This site asks a binder to handle two kinds of chemistry at once: covering nonpolar side chains on a mostly helical surface while satisfying the acidic residues and backbone of a neighbouring loop. The target is a VapC family toxin from a type II toxin-antitoxin system in Hyphomicrobiales, and the binder is a nanobody. All structures and binding effects here are computed, not measured.

Target sequence: MTLYLLDENVIRELRAGGNTNVQKWIASVDDSALRLSVATLFEKRRGAEMLKRSDPKRSAIILASITALERAFVDRIIPVDQPVVEAWTRMLGVKNKDRWDLALAATARRCIISCSSRAT

Starting nanobody: QVQLQESGGGLVQAGGSLRLSCAASGRTDSIYGMGWFRKAPGKEREFVAAIKRLFDLIYYADSVKGRFAFSRDNAKNTVYLQMNSLKPEDTAVYYCVADLTGKGSLLRESSYDYWGQGTQVTVSS

The predicted pose of the binder on its target:
């Protein structure tokens, strides 16, 4: 079974008015195949923190969406564990330090190896 | 087990409106998704609209999008299909469906374990 790691761009399109192939795709997939990374949740929380003073209404909306995601993906949230850290460190190499955008890619590599019996 | 009871079907002139209701009873706390399929004479059953628990995503068939509105009342375990701007080609038996597992596609008949008895909608020209 193919597993899918959702990112914020896909999640954003699932609201009303996001009339794209993304919504048809989500309607057609088995929900048990969907995964969410703690790195995605971290980026959303950081975004809400950055908005607390300048746009507190939007900050609160983001925090509510994080709560909804956590409830929807119980047991399907991929942590930053040792395999993810090892993949993440390899991707960082000597180029950039502390890039959270690479944590999503490292999580996907771990998920293929660990989360799907059909990945290999 | 889950039981589904449709209501609200009938005869209406083209351009008119109807509202279908589907009340669920039984083990309703386990329902993952609910929706509507329809069967027109001489055609196979086709997907109309459904909601899935994940993201509360409501999805419509292209043929009804913009004309039909799906809604849900969780307190009553009831879903509704508001059908506006009805056309003769909307004439069909409409079936309420329920999915308990969240496995498979919302768009496929085989994803739904429970089916209502159907309610007839007839749109005259």
């Amino acid at each position: 079974m193919t597993l899918y790691l959702l990112d914020e761009n896909v999640i954003r399109e699932l609201r009303a008015g996001g009339n794209t192939n993304v919504q048809k795709w989500i309607a057609s997939v088995d929900d048990s195949a969907l995964r969410l990374s703690v790195a995605t949740l971290f980026e959303k929380r950081r975004g809400a923190e950055m908005l607390k003073r300048s746009d507190p209404k939007r900050s609160a909306i983001i925090l509510a969406s994080i709560t909804a995601l956590e409830r929807a993906f119980v047991d399907r949230i991929i942590p930053v564990d040792q395999p993810v850290v090892e993949a993440w460190t390899r991707m960082l190499g000597v180029k950039n330090k502390d890039r959270w955008d690479l944590a999503l890619a490292a999580t996907a590599r771990r998920c293929i190896i660990s989360c799907s019996s059909r990945a290999t | 087990q889950v039981q589904l009871q449709e209501s609200g079907g009938g005869l209406v002139q083209a351009g008119g409106s109807l509202r279908l209701s589907c009340a669920a009873s039984g083990r309703t706390d386990s329902i993952y998704g609910m929706g509507w399929f329809r069967k027109a004479p001489g055609k196979e059953r086709e997907f109309v609209a459904a909601i899935k628990r994940l993201f509360d995503l409501i999805y419509y068939a292209d043929s009804v999008k913009g004309r039909f509105a799906f809604s849900r009342d969780n307190a009553k375990n009831t879903v509704y299909l508001q059908m506006n701007s009805l056309k003769p080609e909307d004439t069909a038996v409409y079936y309420c469906v329920a999915d308990l597992t969240g496995k498979g596609s919302l768009l496929r008949e085989s994803s739904y374990d429970y089916w209502g008895q159907g309610t007839q909608v007839t749109v005259s020209s």

Numbering is sequential along each chain. At the start, the binder's CDR2 covers target L6, L14, L69, F73 and the helix around I26, while CDR3 runs along target A27 to D31. Each round mutates the incumbent, the best design so far.

## Round 1

With L57I in place, the binder is predicted to underperform the incumbent. In CDR2, leucine rests against target Q23, I26 and A27. Isoleucine keeps I26 and reaches L14 but leaves the other two. Both are hydrophobic, so branching closer to the backbone probably fits this helix less well.

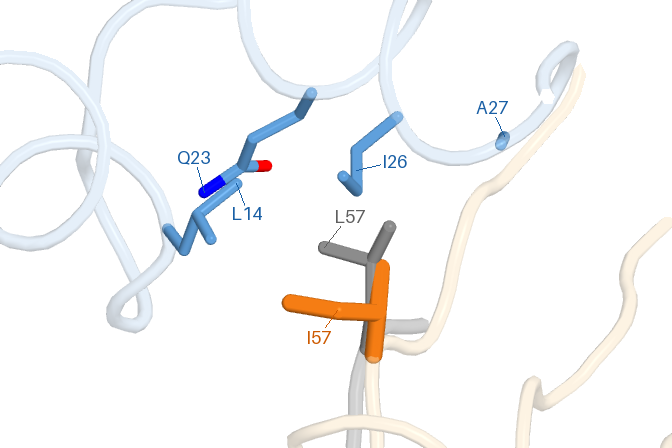
L57I beside target L14, Q23, I26 and A27, with the old side chain gray, the new one orange and target residues blue. These views use one predicted model apiece and draw its polar contacts as dashes; the text counts only contacts that most of the models share.

## Round 2

Predicted affinity following F55S/G104R/L106G turns out far lower, and the variant has no reliable placement. Binder F55 had covered target L6, L14, L69 and F73, and L106 had lain against A27. Removing both nonpolar side chains is a plausible cause, but so is adding arginine where G104 only grazed target S28 to D30.

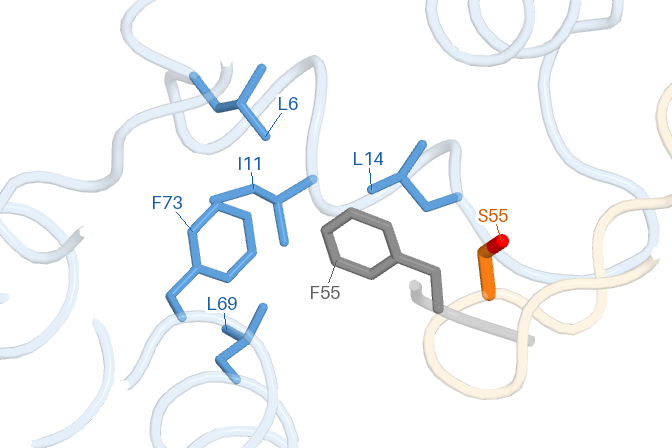
F55S with target L6, I11, L14, L69 and F73.

## Round 3

The binder with K52M/Y59A is a much weaker predicted hit than the incumbent. Its position on the target is uncertain. Methionine cannot reproduce binder K52's salt bridge to target D31 or its hydrogen bonds to the I26 and V29 backbone. Alanine removes the ring that covered target Q23, K24 and A27. Either loss could matter.

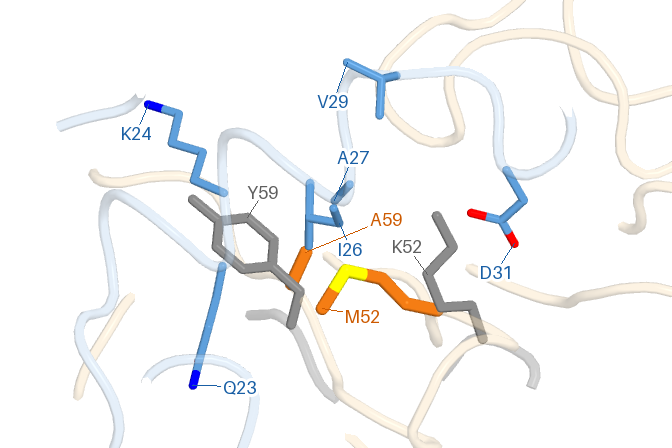
K52M/Y59A with target Q23, K24, I26, A27, V29 and D31.

## Round 4

For F55L/D113N, the affinity prediction is an improvement over the incumbent, and both mutations carry forward. Leucine keeps target L14 and F73 but gives up L6 and L69. Binder K52, L54 and L57 gain nonpolar contacts with target I26, A72 and L14 respectively, while binder Y32 leaves target D31. CDR2 may settle better around a smaller residue, though position 113, which makes no lasting target contact, could also contribute.

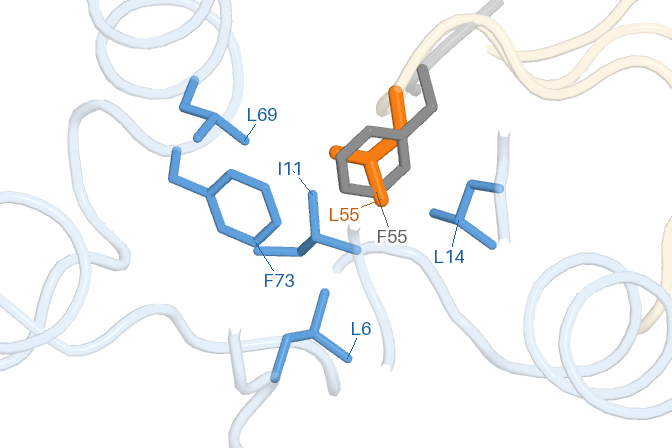
F55L with target L6, I11, L14, L69 and F73.

## Round 5

With R53F/L55F, the binder is expected to bind about as before, so the incumbent stays. The restored ring touches target L6, I26 and L69 as well as L14 and F73, while binder position 53 has no persistent contact in either form. The wider coverage brings no net gain in this pair.

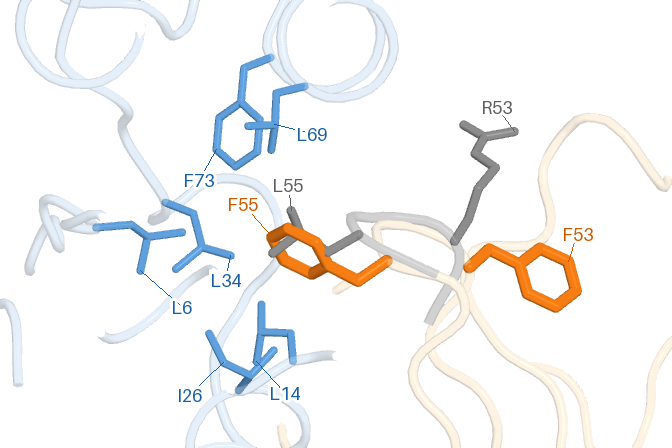
R53F/L55F with target L6, L14, I26, L34, L69 and F73.

## Round 6

If L106Y is applied, predicted binding drops sharply. This CDR3 position keeps its backbone hydrogen bond to target A27, but CDR2 contacts shift. Binder L55 trades target F73 for A68 and L69, L54 loses A72, and L57 loses A27. The bulky ring seems to disturb how the whole binder sits.

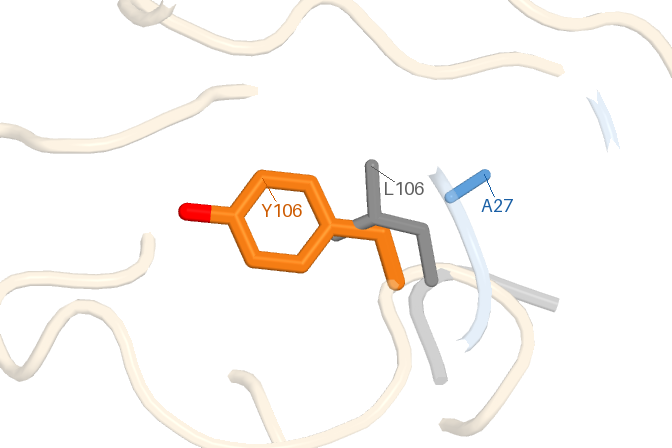
L106Y beside target A27.

## Round 7

With Y59R/S105N in place, the binder is predicted to fall far short of the incumbent, and no dependable complex emerges. Binder Y59 had lain across target Q23 and K24, where arginine would bring like charges together. Asparagine may also crowd the contact between binder S105 and target S28.

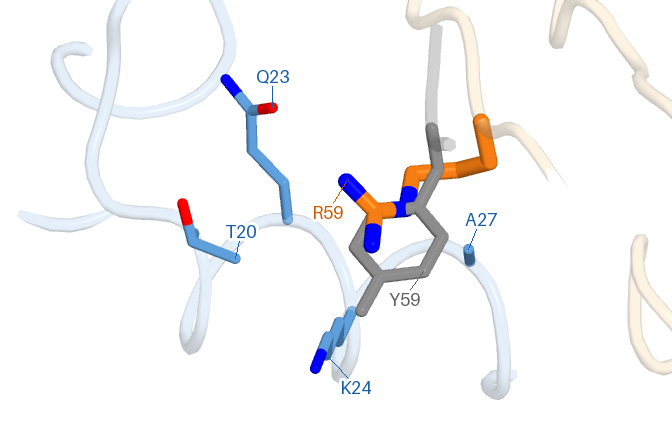
Y59R with target T20, Q23, K24 and A27.

## Round 8

Computed affinity following Y59P/G104L/S105K turns out much lower, with the binding geometry unresolved. Proline removes the ring from target Q23 and K24 and constrains the backbone. Two large side chains also enter CDR3, where G104 had made a backbone hydrogen bond to target D30 and S105 had touched S28. The effects cannot be separated.

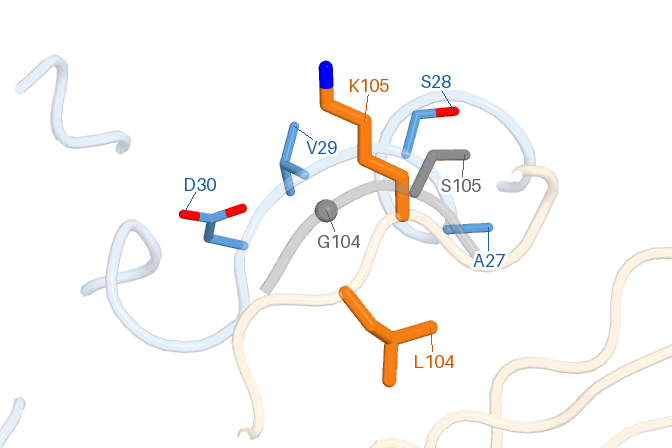
G104L/S105K laid onto the earlier design's pose, with target A27, S28, V29 and D30.

## Round 9

The binder with L57T/Y59L is a weaker predicted hit than the incumbent. Threonine hydrogen-bonds to the target L14 backbone and keeps Q23 and I26, but loses nonpolar contact with L14 and A27. Leucine at 59 keeps target Q23 and K24 and adds A27. Binder L55 also leaves target F73, so the new polar bond may not repay the lost hydrophobic cover.

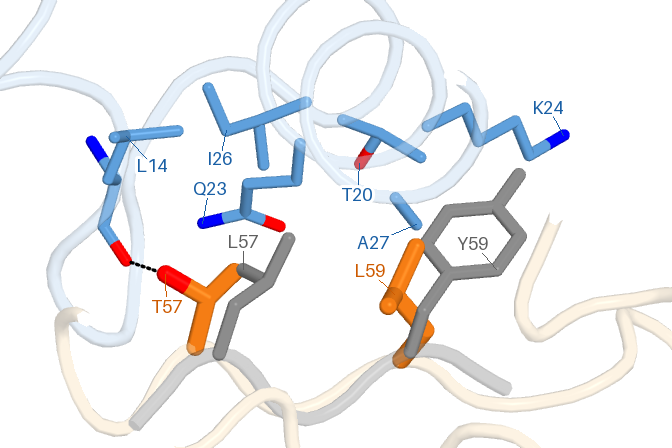
L57T/Y59L with target L14, T20, Q23, K24, I26 and A27.

## Round 10

For K52R/L57I/L106E, the affinity prediction is a steep decline from the incumbent. The variant cannot be placed with confidence. Arginine keeps the charge facing target D31 but changes its shape, isoleucine repeats the unfavourable round 1 mutation, and glutamate puts a charge beside nonpolar target A27. Any of these may contribute.

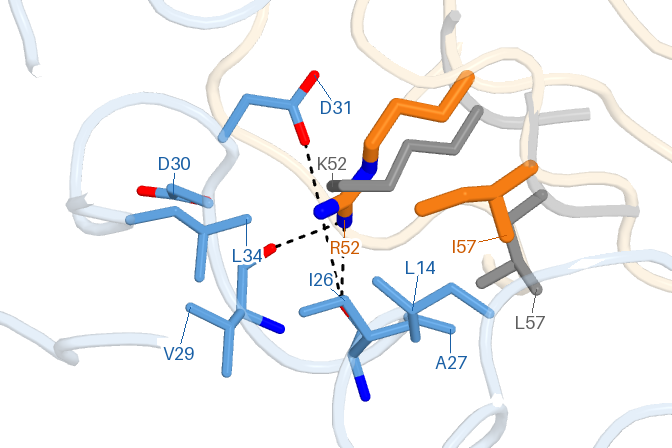
K52R/L57I with target L14, I26, A27, V29, D30, D31 and L34.

## Round 11

With S105D, the binder is expected to bind far less avidly, and this single mutation leaves it without a well-defined position. Serine had fitted against target S28. Aspartate is larger and brings negative charge near target D30 and D31, so crowding and repulsion are both plausible.

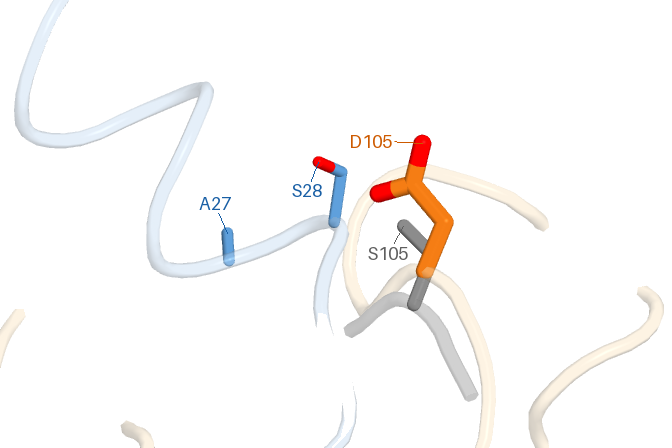
S105D beside target A27 and S28.

## Round 12

If G102E/S105T/L107I is applied, predicted binding goes down. Glutamate forms a salt bridge with target R76 but loses glycine's backbone hydrogen bond to D31. Threonine extends from target S28 to V29 and D30, and binder 107 moves from target K24 to A27 and S28. Meanwhile binder L55 loses target F73, and L57 loses L14 and I26. CDR3 seems to gain contacts at CDR2's expense.

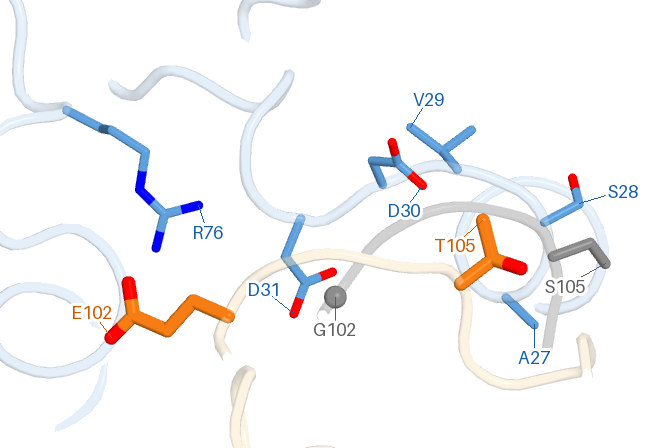
G102E/S105T with target A27 to D31 and R76.

## Round 13

With K52L/Y59Q in place, the binder is predicted to do far worse than the incumbent, and its placement is unreliable. Leucine can neither pair with target D31 nor donate a side-chain hydrogen bond to the V29 backbone. Glutamine offers target Q23 and K24 less flat surface than tyrosine. As in round 3, the two positions change together, so neither is isolated.

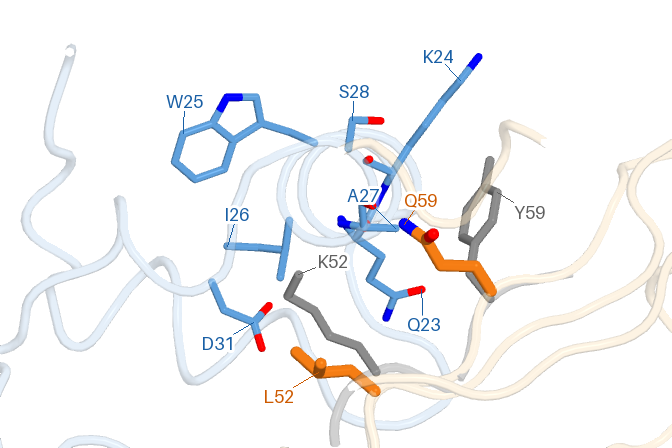
K52L/Y59Q laid onto the earlier design's pose, with target Q23 to S28 and D31.

## Round 14

Predicted affinity following L54I/L55F/N113D turns out lower. Isoleucine at 54 keeps target D31, L34 and F73 but loses A72. Phenylalanine regains target L6 and L69, and position 113 still has no stable contact. Because the last two mutations undo round 4, the decline cannot be pinned on L54I.

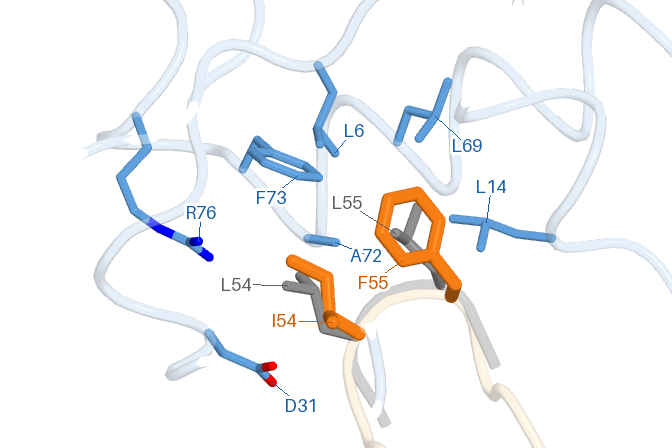
L54I/L55F with target L6, L14, D31, L69, A72, F73 and R76.

## Round 15

The binder with L55V is a stronger predicted hit and becomes the incumbent. Valine touches the same target residues as leucine, L14 and F73, and binder L106 regains side-chain contact with target A27. A compact hydrophobic residue may let the loops seat more comfortably, though the contacts change too little to establish this.

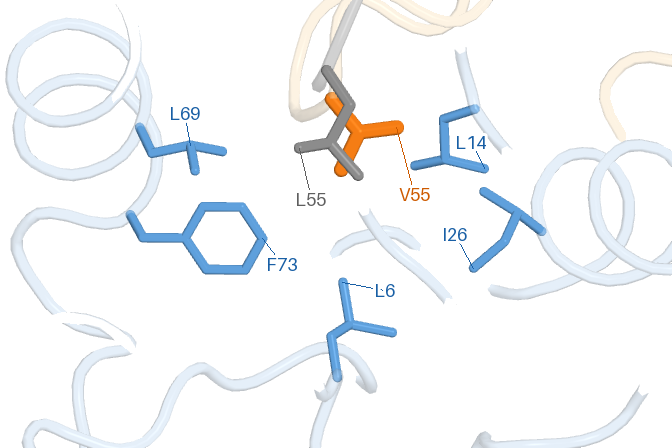
L55V with target L6, L14, I26, L69 and F73.

## Round 16

For L54A/L107K, the affinity prediction is a large decline from the incumbent, with no trustworthy model of the complex. Alanine is probably too short to replace binder L54 against target D31, L34, A72 and F73. Lysine at 107 puts a positive charge where leucine had touched target K24. Both could be costly.

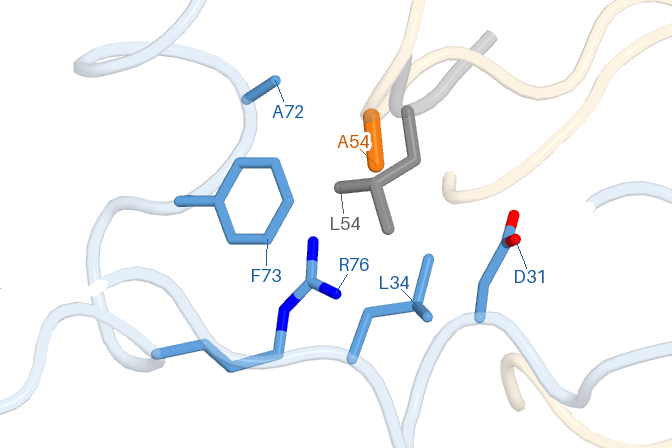
L54A with target D31, L34, A72, F73 and R76.

## Round 17

With Y32K/L106I/S111T, the binder is expected to bind more avidly, and all three mutations carry forward. In CDR1, lysine only brushes target D31, which tyrosine had rested on. Isoleucine keeps both the backbone bond and the nonpolar contact with target A27, and position 111 makes no sustained contact. Binder L107 gains target A27, while Y59 shifts from A27 to T20. These small changes do not clearly explain the gain.

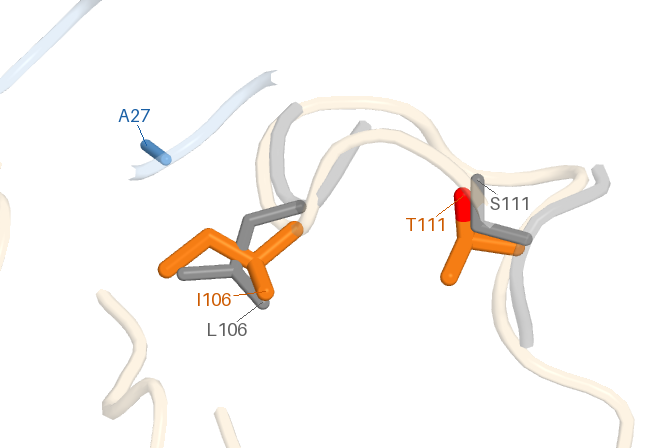
L106I/S111T with target A27.

## Round 18

If K52R/G102T is applied, predicted binding falls a long way. Arginine keeps the salt bridge to target D31 and hydrogen-bonds to the I26 and V29 backbone. Threonine keeps the backbone bond to D31, adds one to target S32 and touches R76. However, binder L57 loses target L14, Y59 loses T20, and L107 loses K24. The larger residues may displace their neighbours, but the contacts alone hardly account for so large a drop.

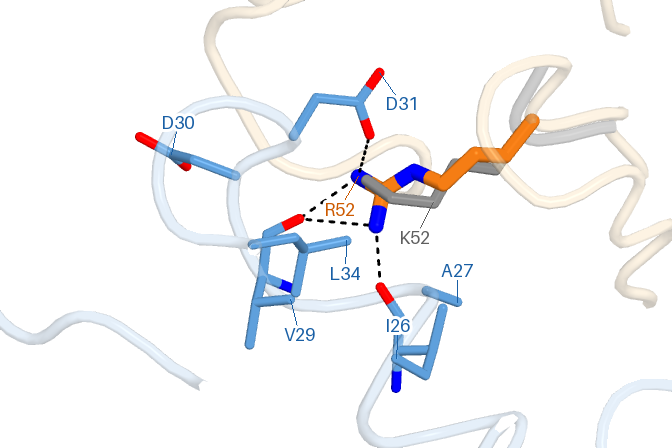
K52R with target I26, A27, V29, D30, D31 and L34.

## What this target wants

The best design comes from round 17 and differs from the start by Y32K/F55V/L106I/S111T/D113N. It is predicted to bind far better than the starting nanobody, with moderate confidence in the modelled interface.

Final nanobody: QVQLQESGGGLVQAGGSLRLSCAASGRTDSIKGMGWFRKAPGKEREFVAAIKRLVDLIYYADSVKGRFAFSRDNAKNTVYLQMNSLKPEDTAVYYCVADLTGKGSILRESTYNYWGQGTQVTVSS

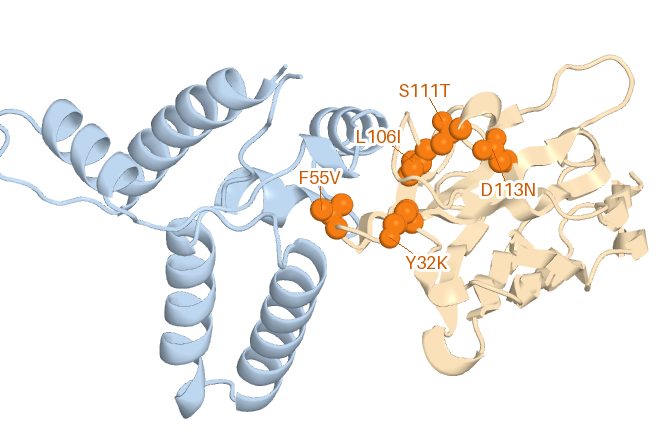
The final complex, with the target pale blue, the binder pale orange and the side chains that differ from the start as orange spheres.

In CDR2, the predictions favor aliphatic side chains of the right shape: L54 against target L34, A72 and F73, a compact V55 against L14 and F73, and L57 across L14, Q23, I26 and A27. They also favor keeping binder K52, which pairs with target D31, and Y59, which covers T20, Q23 and K24, although neither is ever mutated alone. Framework K65 adds a hydrogen bond to target T20.

In CDR3, the predictions favor small residues that let the loop follow the target closely. G102 and G104 hydrogen-bond through their backbones to target D31 and D30, with K103 against D30 and S105 against S28. Position 106 suits isoleucine or leucine beside target A27, and L107 covers K24 and A27.

The clearest things to avoid, each tested alone, are isoleucine at binder 57, aspartate at 105 and tyrosine at 106. An added salt bridge or hydrogen bond is no guarantee of better predicted binding, especially when CDR2 loses its hold on target L14 or F73.